Substitutions in a nanobody against a bacterial restriction endonuclease subunit S

Target, restriction endonuclease subunit S (possibly a single domain of it): MSDNKTCNTKKNQIVKLGDILEVLTDYHSNGSYKTLKENVTLLEQPNFAIMIRTTNFEKNDFRKNLIYINQQAYNFLSKSKVLHQDILINKIANAGAVYFMPRLDKPVSLGMNLFLLRIKKTIISILFFTY

Starting nanobody, numbered sequentially along the chain: QVQLVESGGGLVQPGRSLRLSCAASGYILSDSESAWYRQAPGKQRELVASIFPDGETIYADSVKGRFTISRDNGKNTVYLQMNSLKPEDTAVYYCNVDELSYWGQGTQVTVSS

Predicted complex (target, then binder):
């Protein structure tokens, strides 16, 4: 009876995006561009956290050509820390492309050309139990 | 595909001016930081200037007052106006976007008498 539960629980509702998101943010939410440039140094050698960029997804490269930031910069960018399975949206080159953040071995910070979306845990729980 | 094409370099005498251009395709310059870097032989690449979506700019101390970064959103092009050029400005100049991700091929600027 695979179709029974879909029919019984199906309903259409119009909801505002803000009602389902825990986080909607970007790099600039952490301050002015000048302040960010003064407080965040991009590093080509391994360090505390990875700065995730559109390039990591577009080239499928999470190992070789990474950009890093130190712990102070990671904490400064407090509003745009990235978690496993966050939804990232390309703002620029392939605008509107949607990515899912994989698990990496370091803390992850959002690059300036991505939007970050995170769905509320309560909404995820409802989806598991309703559908 | 992101492509950046620099132009405008050349050989000039000290005190003269050059204007560099970086035309972008596959990347919207008005929505992100664009930067000029330069690299002299045997030296590390260094930031020269950045322009941000809101039009704010940042310059290296060595070029403040002489160089001006600007952007034409209609042409999707970023410029570097270089006035009062000095021999120490001799370098390959690179356009960069997306946090060190995409680079142009570079354009040579040589300031020599």
């Amino acid at each position: 009876m695979s179709d029974n539960k879909t029919c019984n629980t199906k309903k259409n509702q119009i909801v505002k995006l803000g009602d389902i998101l825990e986080v909607l943010t970007d790099y600039h939410s952490n301050g002015s561009y000048k302040t960010l440039k003064e407080n965040v140094t991009l590093l080509e050698q391994p360090n505390f956290a990875i700065m995730i960029r559109t390039t990591n997804f577009e080239k499928n490269d999470f190992r070789k050509n990474l950009i890093y930031i130190n712990q102070q910069a990671y904490n400064f960018l407090s509003k745009s820390k990235v978690l496993h399975q966050d939804i990232l949206i390309n703002k620029i080159a392939n605008a509107g492309a949607v990515y899912f953040m994989p698990r990496l071995d370091k803390p992850v910070s959002l690059g300036m050309n991505l939007f970050l979306l995170r769905i509320k845990k309560t909404i995820i729980s409802i989806l598991f139990f309703t559908y | 595909q992101v492509q950046l094409v620099e132009s405008g370099g050349g050989l000039v005498q000290p005190g003269r001016s050059l204007r560099l251009s970086c035309a972008a395709s596959g990347y919207i310059l008005s929505d992100s930081e664009s930067a000029w870097y330069r690299q002299a032989p045997g030296k590390q690449r260094e930031l020269v200037a950045s322009i941000f979506p809101d039009g704010e700019t940042i310059y290296a101390d060595s070029v403040k007052g002489r160089f001006t970064i600007s952007r034409d959103n209609g042409k999707n092009t970023v410029y570097l106006q270089m006035n009062s050029l000095k021999p120490e400005d001799t370098a390959v100049y690179y356009c960069n976007v997306d946090e060190l991700s995409y680079w142009g091929q570079g354009t040579q600027v040589t300031v020599s008498s």

All structures and changes in binding described here were predicted by computer, not measured.

Design 1. L100G removed the side chain of a CDR3 leucine that rested against the target's Leu42 and Ile67. Placed in the starting nanobody, it shifted predicted binding sharply for the worse. The variant could not be positioned reliably on the target. Glycine probably left that hydrophobic patch uncovered, and may also have loosened the loop.

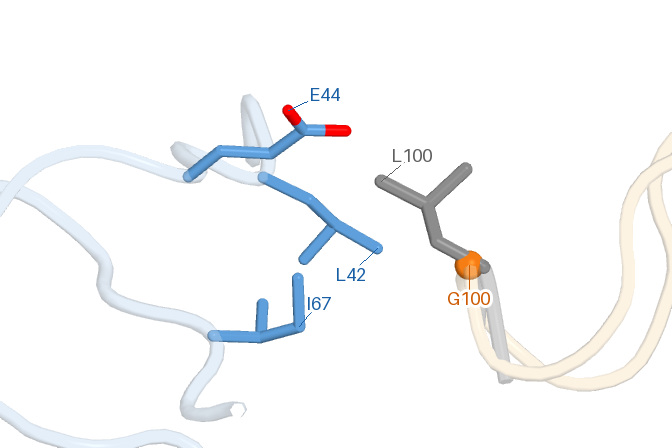
L100G beside target Leu42, Glu44 and Ile67, with the old side chain in gray, the new residue in orange and target residues in blue. Here and below, any dashes link polar atoms that lie close in one sampled model; the text counts only contacts that most of the models share.

Design 2. F52Q replaced a CDR2 phenylalanine that lay against Tyr33 and Lys37, both in a target helix. In the computational screen, it was predicted to weaken binding. Gln52 still reached Tyr33 but not Lys37, and the binder's Tyr27 lost its hydrogen bond to target Asn113. Either loss may have contributed.

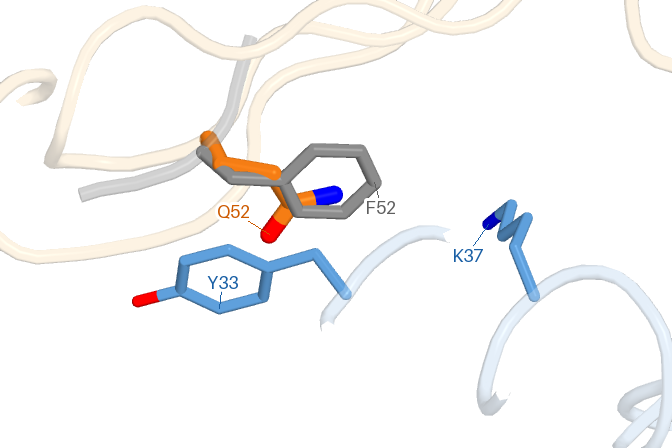
F52Q with target Tyr33 and Lys37.

Design 3. Y27Q, F52L, E56Y and I58Q came together. In CDR1, Tyr27 had touched target Ile92 and hydrogen-bonded to Asn113. In CDR2, Phe52 had met target Tyr33 and Lys37, Glu56 had met Lys34, and Ile58 both lysines. Predicted affinity went down. Leu52 and Tyr56 kept their predecessors' partners, but Gln27 had no lasting contact and Gln58 retained only Lys37. The binder's Asp98 also lost its hydrogen bond to target Thr54, and its Glu99 drew away from Arg53 and Gly111. New contacts, including a salt bridge from binder Arg45 to target Glu44, apparently did not compensate. No single substitution could be blamed.

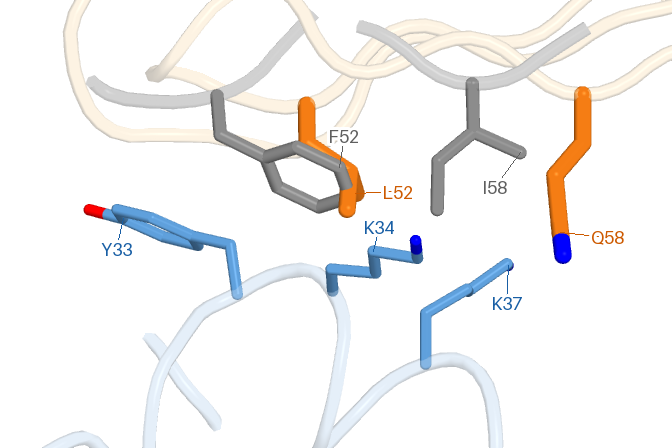
F52L and I58Q with target Tyr33, Lys34 and Lys37.

Design 4. Y27M, F52N, D54E and E56Q again changed CDR1 and CDR2. Tyr27 had engaged target Ile92 and Asn113, Phe52 had touched Tyr33 and Lys37, Asp54 had touched Tyr33, and Glu56 Lys34. As a result of these substitutions, predicted affinity was gained, and this became the best design so far. Met27 only grazed Ile92, and Glu54 made no steady contact. Asn52 and Gln56 both lay against target Tyr33, which lost the binder's Pro53 but gained hydrogen bonds from its Glu33 and Ser50. A better polar fit around that tyrosine may explain the gain, though the credit belongs to the whole set.

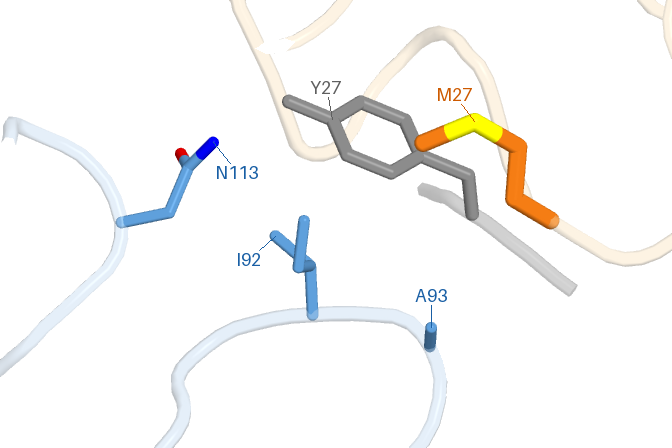
Y27M with target Ile92, Ala93 and Asn113.

Design 5. D31M exchanged a CDR1 aspartate that leaned on Ile92, in a target loop. When it was introduced into the best design so far, predicted binding declined. Met31 only brushed Lys91, Ile92 and Asn113, although the binder's Asp98 now reached Ile92. A hydrophobic side chain might seem a natural partner for isoleucine, but this long, flexible one apparently never settled against it.

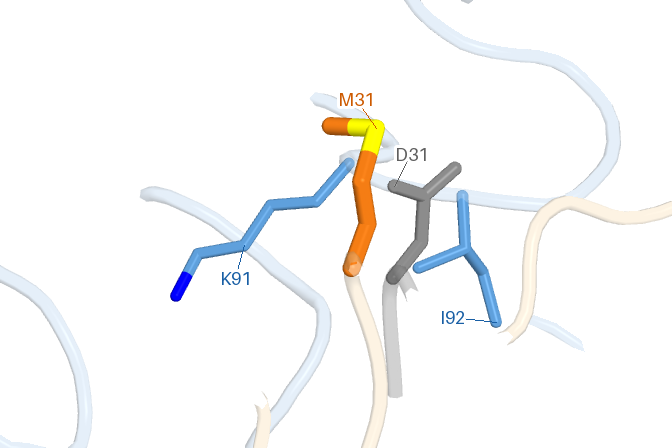
D31M with target Lys91 and Ile92.

Design 6. I58Y put an aromatic ring in place of the CDR2 isoleucine, which by now touched target Tyr33, Lys34 and Lys37. It shifted predicted binding favorably and was carried forward. Tyr58 kept those partners and extended to Glu38. A broad ring can lie along the hydrocarbon stems of lysines while its hydroxyl tolerates charged surroundings, which probably suited this helix.

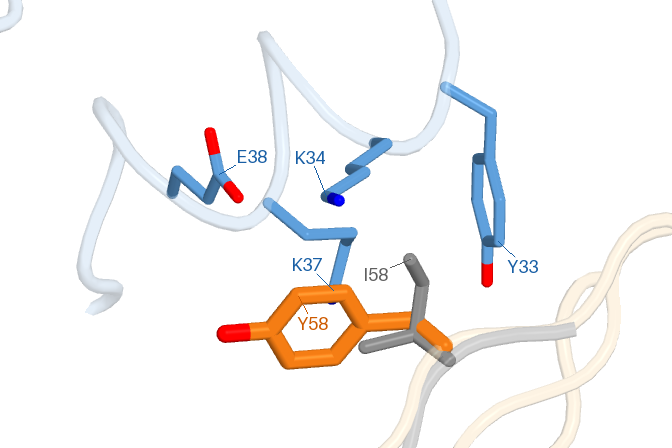
I58Y with target Tyr33, Lys34, Lys37 and Glu38.

Design 7. Y58R swapped that tyrosine, spread across target Tyr33, Lys34, Lys37 and Glu38, for arginine. The screen predicted much weaker binding. No trustworthy model of the complex emerged. Arginine could in principle pair with Glu38, but repulsion from the neighboring lysines and the loss of the ring probably mattered more.

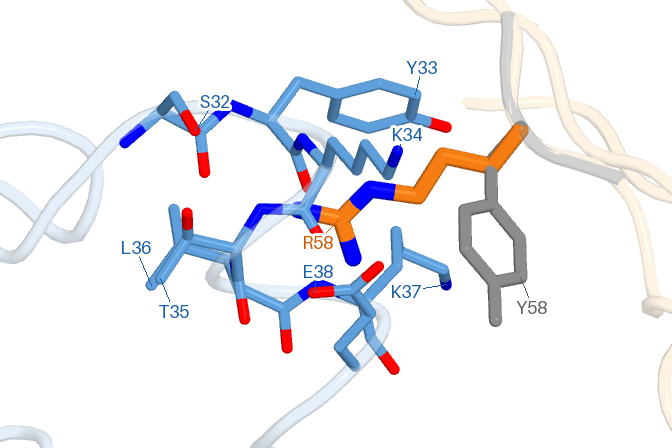
Y58R, laid onto the earlier design's pose, with target residues including Tyr33, Lys34, Lys37 and Glu38.

Design 8. S50Y, I51V, T57P and L100R were made together. In CDR2, Ser50 had hydrogen-bonded to target Tyr33, which Ile51 and Thr57 only skimmed, while Leu100 in CDR3 had covered target Leu42 and Ile67. Predicted affinity fell steeply, and the binding arrangement was left uncertain. A charge on the hydrophobic patch would be a plausible cause, in keeping with design 1. So would crowding from Tyr50 or backbone strain from Pro57, and these effects could not be separated.

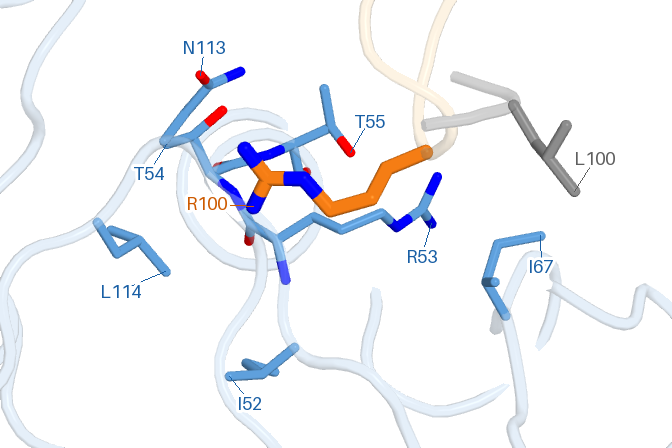
L100R, laid onto the earlier design's pose, with target residues including Arg53, Thr54, Thr55 and Ile67.

Design 9. Y58N put a small amide where the binder's tyrosine had contacted target Tyr33, Lys34, Lys37 and Glu38. As a result, a great deal of predicted affinity was lost. The model offered no dependable placement for the nanobody. Since asparagine is neutral, avoiding positive charge was evidently not enough here, and the ring's broad surface probably counted too.

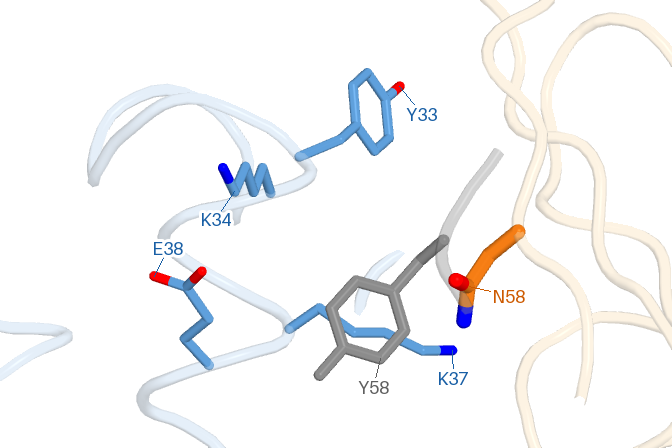
Y58N with target Tyr33, Lys34, Lys37 and Glu38.

Design 10. E99Q neutralized a CDR3 glutamate that sat among target Leu42, Arg53, Gly111 and Met112. It had a backbone hydrogen bond to Arg53 and also bonded to the backbone of Met112. When the substitution was introduced, predicted binding improved, giving a new best design so far. Gln99 let go of Arg53 but kept the rest, while the binder's Ser32 gained a hydrogen bond to target Asn113 and its Asp98 settled against the same residue. The glutamate had shown no salt bridge to Arg53, so a neutral amide probably filled this partly hydrophobic site without the cost of burying a charge.

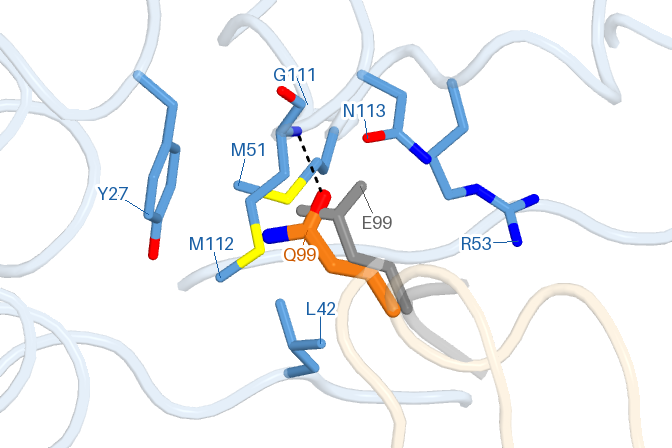
E99Q with target residues including Leu42, Arg53, Gly111 and Met112.

Design 11. Y58R was tried again, now alongside Gln99, in a model where Tyr58 rested only on target Lys37. It shifted predicted binding very unfavorably. Arg58 still touched Lys37, but this brought like charges close together, supporting the repulsion suspected in design 7. The binder's Glu33 lost its hold on target Tyr33, and its Asp31 left Ile92. Its Pro53 and Glu54 moved onto Tyr33 and its Val2 onto Ala93, which suggested that the whole nanobody had shifted.

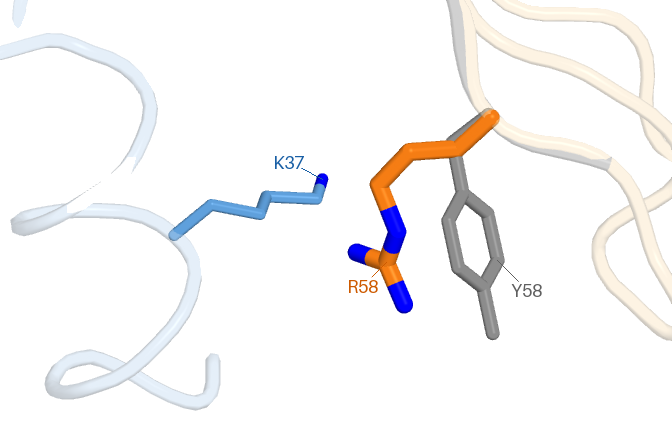
Y58R beside target Lys37, with the old binder laid onto the new pose.

Design 12. Q56L made a CDR2 residue that lay against target Tyr33 hydrophobic. In the screen, it was predicted to leave binding about unchanged, and Gln56 was retained. Leu56 touched the same tyrosine. This contact seemed to need only some side-chain surface, with little dependence on the amide.

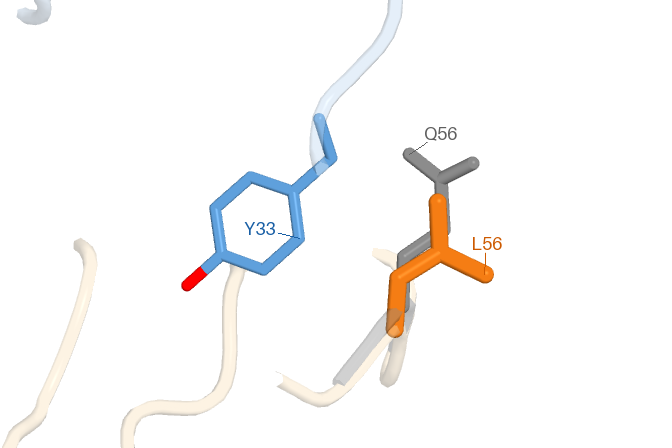
Q56L with target Tyr33.

Design 13. Q99K replaced the CDR3 glutamine that nestled against target Leu42, Gly111 and Met112 and hydrogen-bonded to the Met112 backbone. Predicted affinity dropped heavily. The complex could not be modelled with confidence. Lysine would bring a charge back into a partly hydrophobic site, this time with the same sign as nearby target Arg53. That could explain why glutamine did best, glutamate less well and lysine poorly.

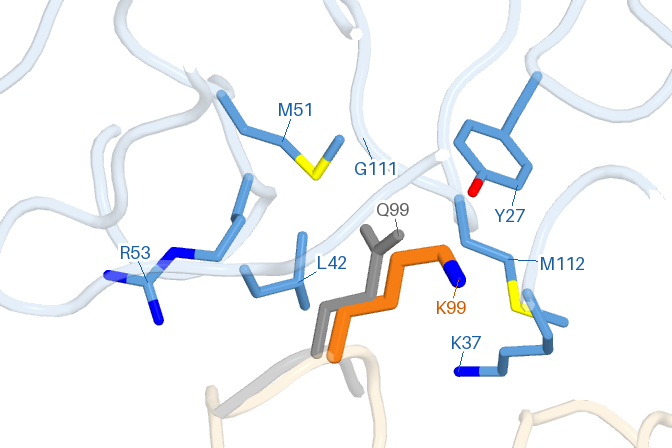
Q99K with target residues including Leu42, Arg53, Gly111 and Met112.

Design 14. Y58G removed the binder's ring from its place against target Lys37. As a result, predicted affinity was lost. Gly58 made only glancing contact with target Tyr33, so the missing surface was the likely cause. The decline was milder than for asparagine in design 9, but the parent designs differed and the contacts did not explain the gap.

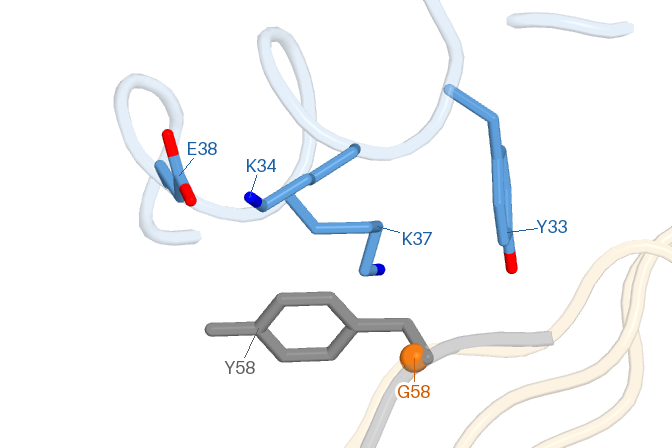
Y58G with target Tyr33, Lys34, Lys37 and Glu38.

Design 15. S50Y, Q56A, T57M and S101Q were combined. Target Tyr33 had hydrogen-bonded with Ser50, supported Gln56 and lightly touched Thr57. In CDR3, Ser101 had hydrogen-bonded to target Arg53 and rested on Thr55. When the set was introduced into the best design so far, predicted binding declined severely. No reliable bound structure was obtained. Enlarging either serine could have disrupted a close hydrogen bond. S50Y also appeared in design 8, which made it a suspect, but it was never tested alone.

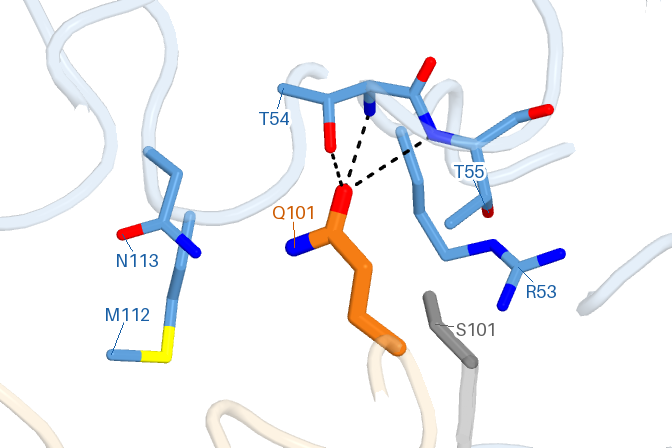
S101Q with target Arg53, Thr54, Thr55, Met112 and Asn113.

Design 16. Q56T put a shorter, branched residue in place of the glutamine beside target Tyr33. It left predicted binding roughly where it was and was not kept. Thr56 maintained the tyrosine contact, and although the binder's Tyr102 slipped off target Thr55, that had little apparent cost. As with leucine, position 56 looked tolerant.

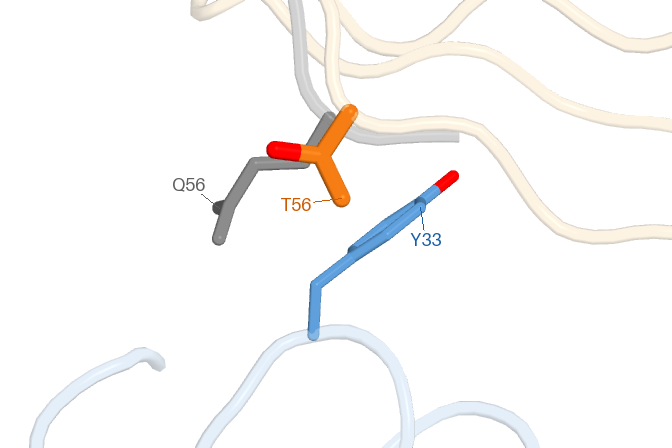
Q56T with target Tyr33.

Design 17. S32Y enlarged a CDR1 serine that hydrogen-bonded to target Asn113. The screen predicted little change in binding, so Ser32 stayed. Tyr32 lay against Ile92 and Asn113 without the hydrogen bond, and the binder's Asp98 no longer pressed against Asn113. The added surface may have roughly offset those losses.

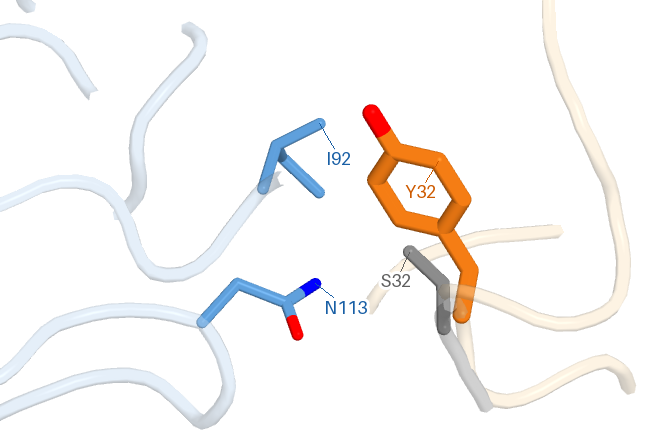
S32Y with target Ile92 and Asn113.

The best design overall was design 10, which carried Y27M, F52N, D54E, E56Q, I58Y and E99Q. It was predicted to bind far better than the starting nanobody, and its interface was modelled with confidence.

Final sequence: QVQLVESGGGLVQPGRSLRLSCAASGMILSDSESAWYRQAPGKQRELVASINPEGQTYYADSVKGRFTISRDNGKNTVYLQMNSLKPEDTAVYYCNVDQLSYWGQGTQVTVSS

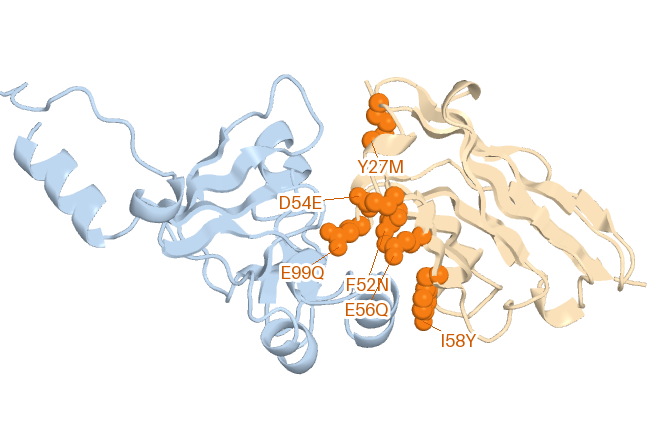
The whole final complex, with the target in pale blue, the binder in pale orange and side chains that differ from the start as orange spheres.

Against the target helix carrying Tyr33 and Lys37, the predictions favored a broad, uncharged ring at binder position 58, where tyrosine beat isoleucine, asparagine, glycine and arginine. The best model also had the binder's Glu33 and Ser50 hydrogen-bonding to Tyr33, with Glu33 forming a salt bridge to Lys37. Asn52 joined them as part of a group of substitutions, so its own value remained unknown. Position 56 accepted glutamine, leucine or threonine.

In CDR3, the predictions favored a neutral amide at position 99, against the target's Leu42, Gly111 and Met112, and keeping hydrophobic Leu100 over Leu42 and Ile67. Binder Asp98 and Ser101 supplied hydrogen bonds to target Asn113 and Arg53, though neither was changed alone. In CDR1, aspartate was preferred to methionine at position 31 beside target Ile92, while position 32 took serine or tyrosine.

The clearest things to avoid, by these predictions, were positive charge at binder positions 58 and 99, near the target's Lys37 and Arg53, and stripping away the bulky side chains at 58 and 100.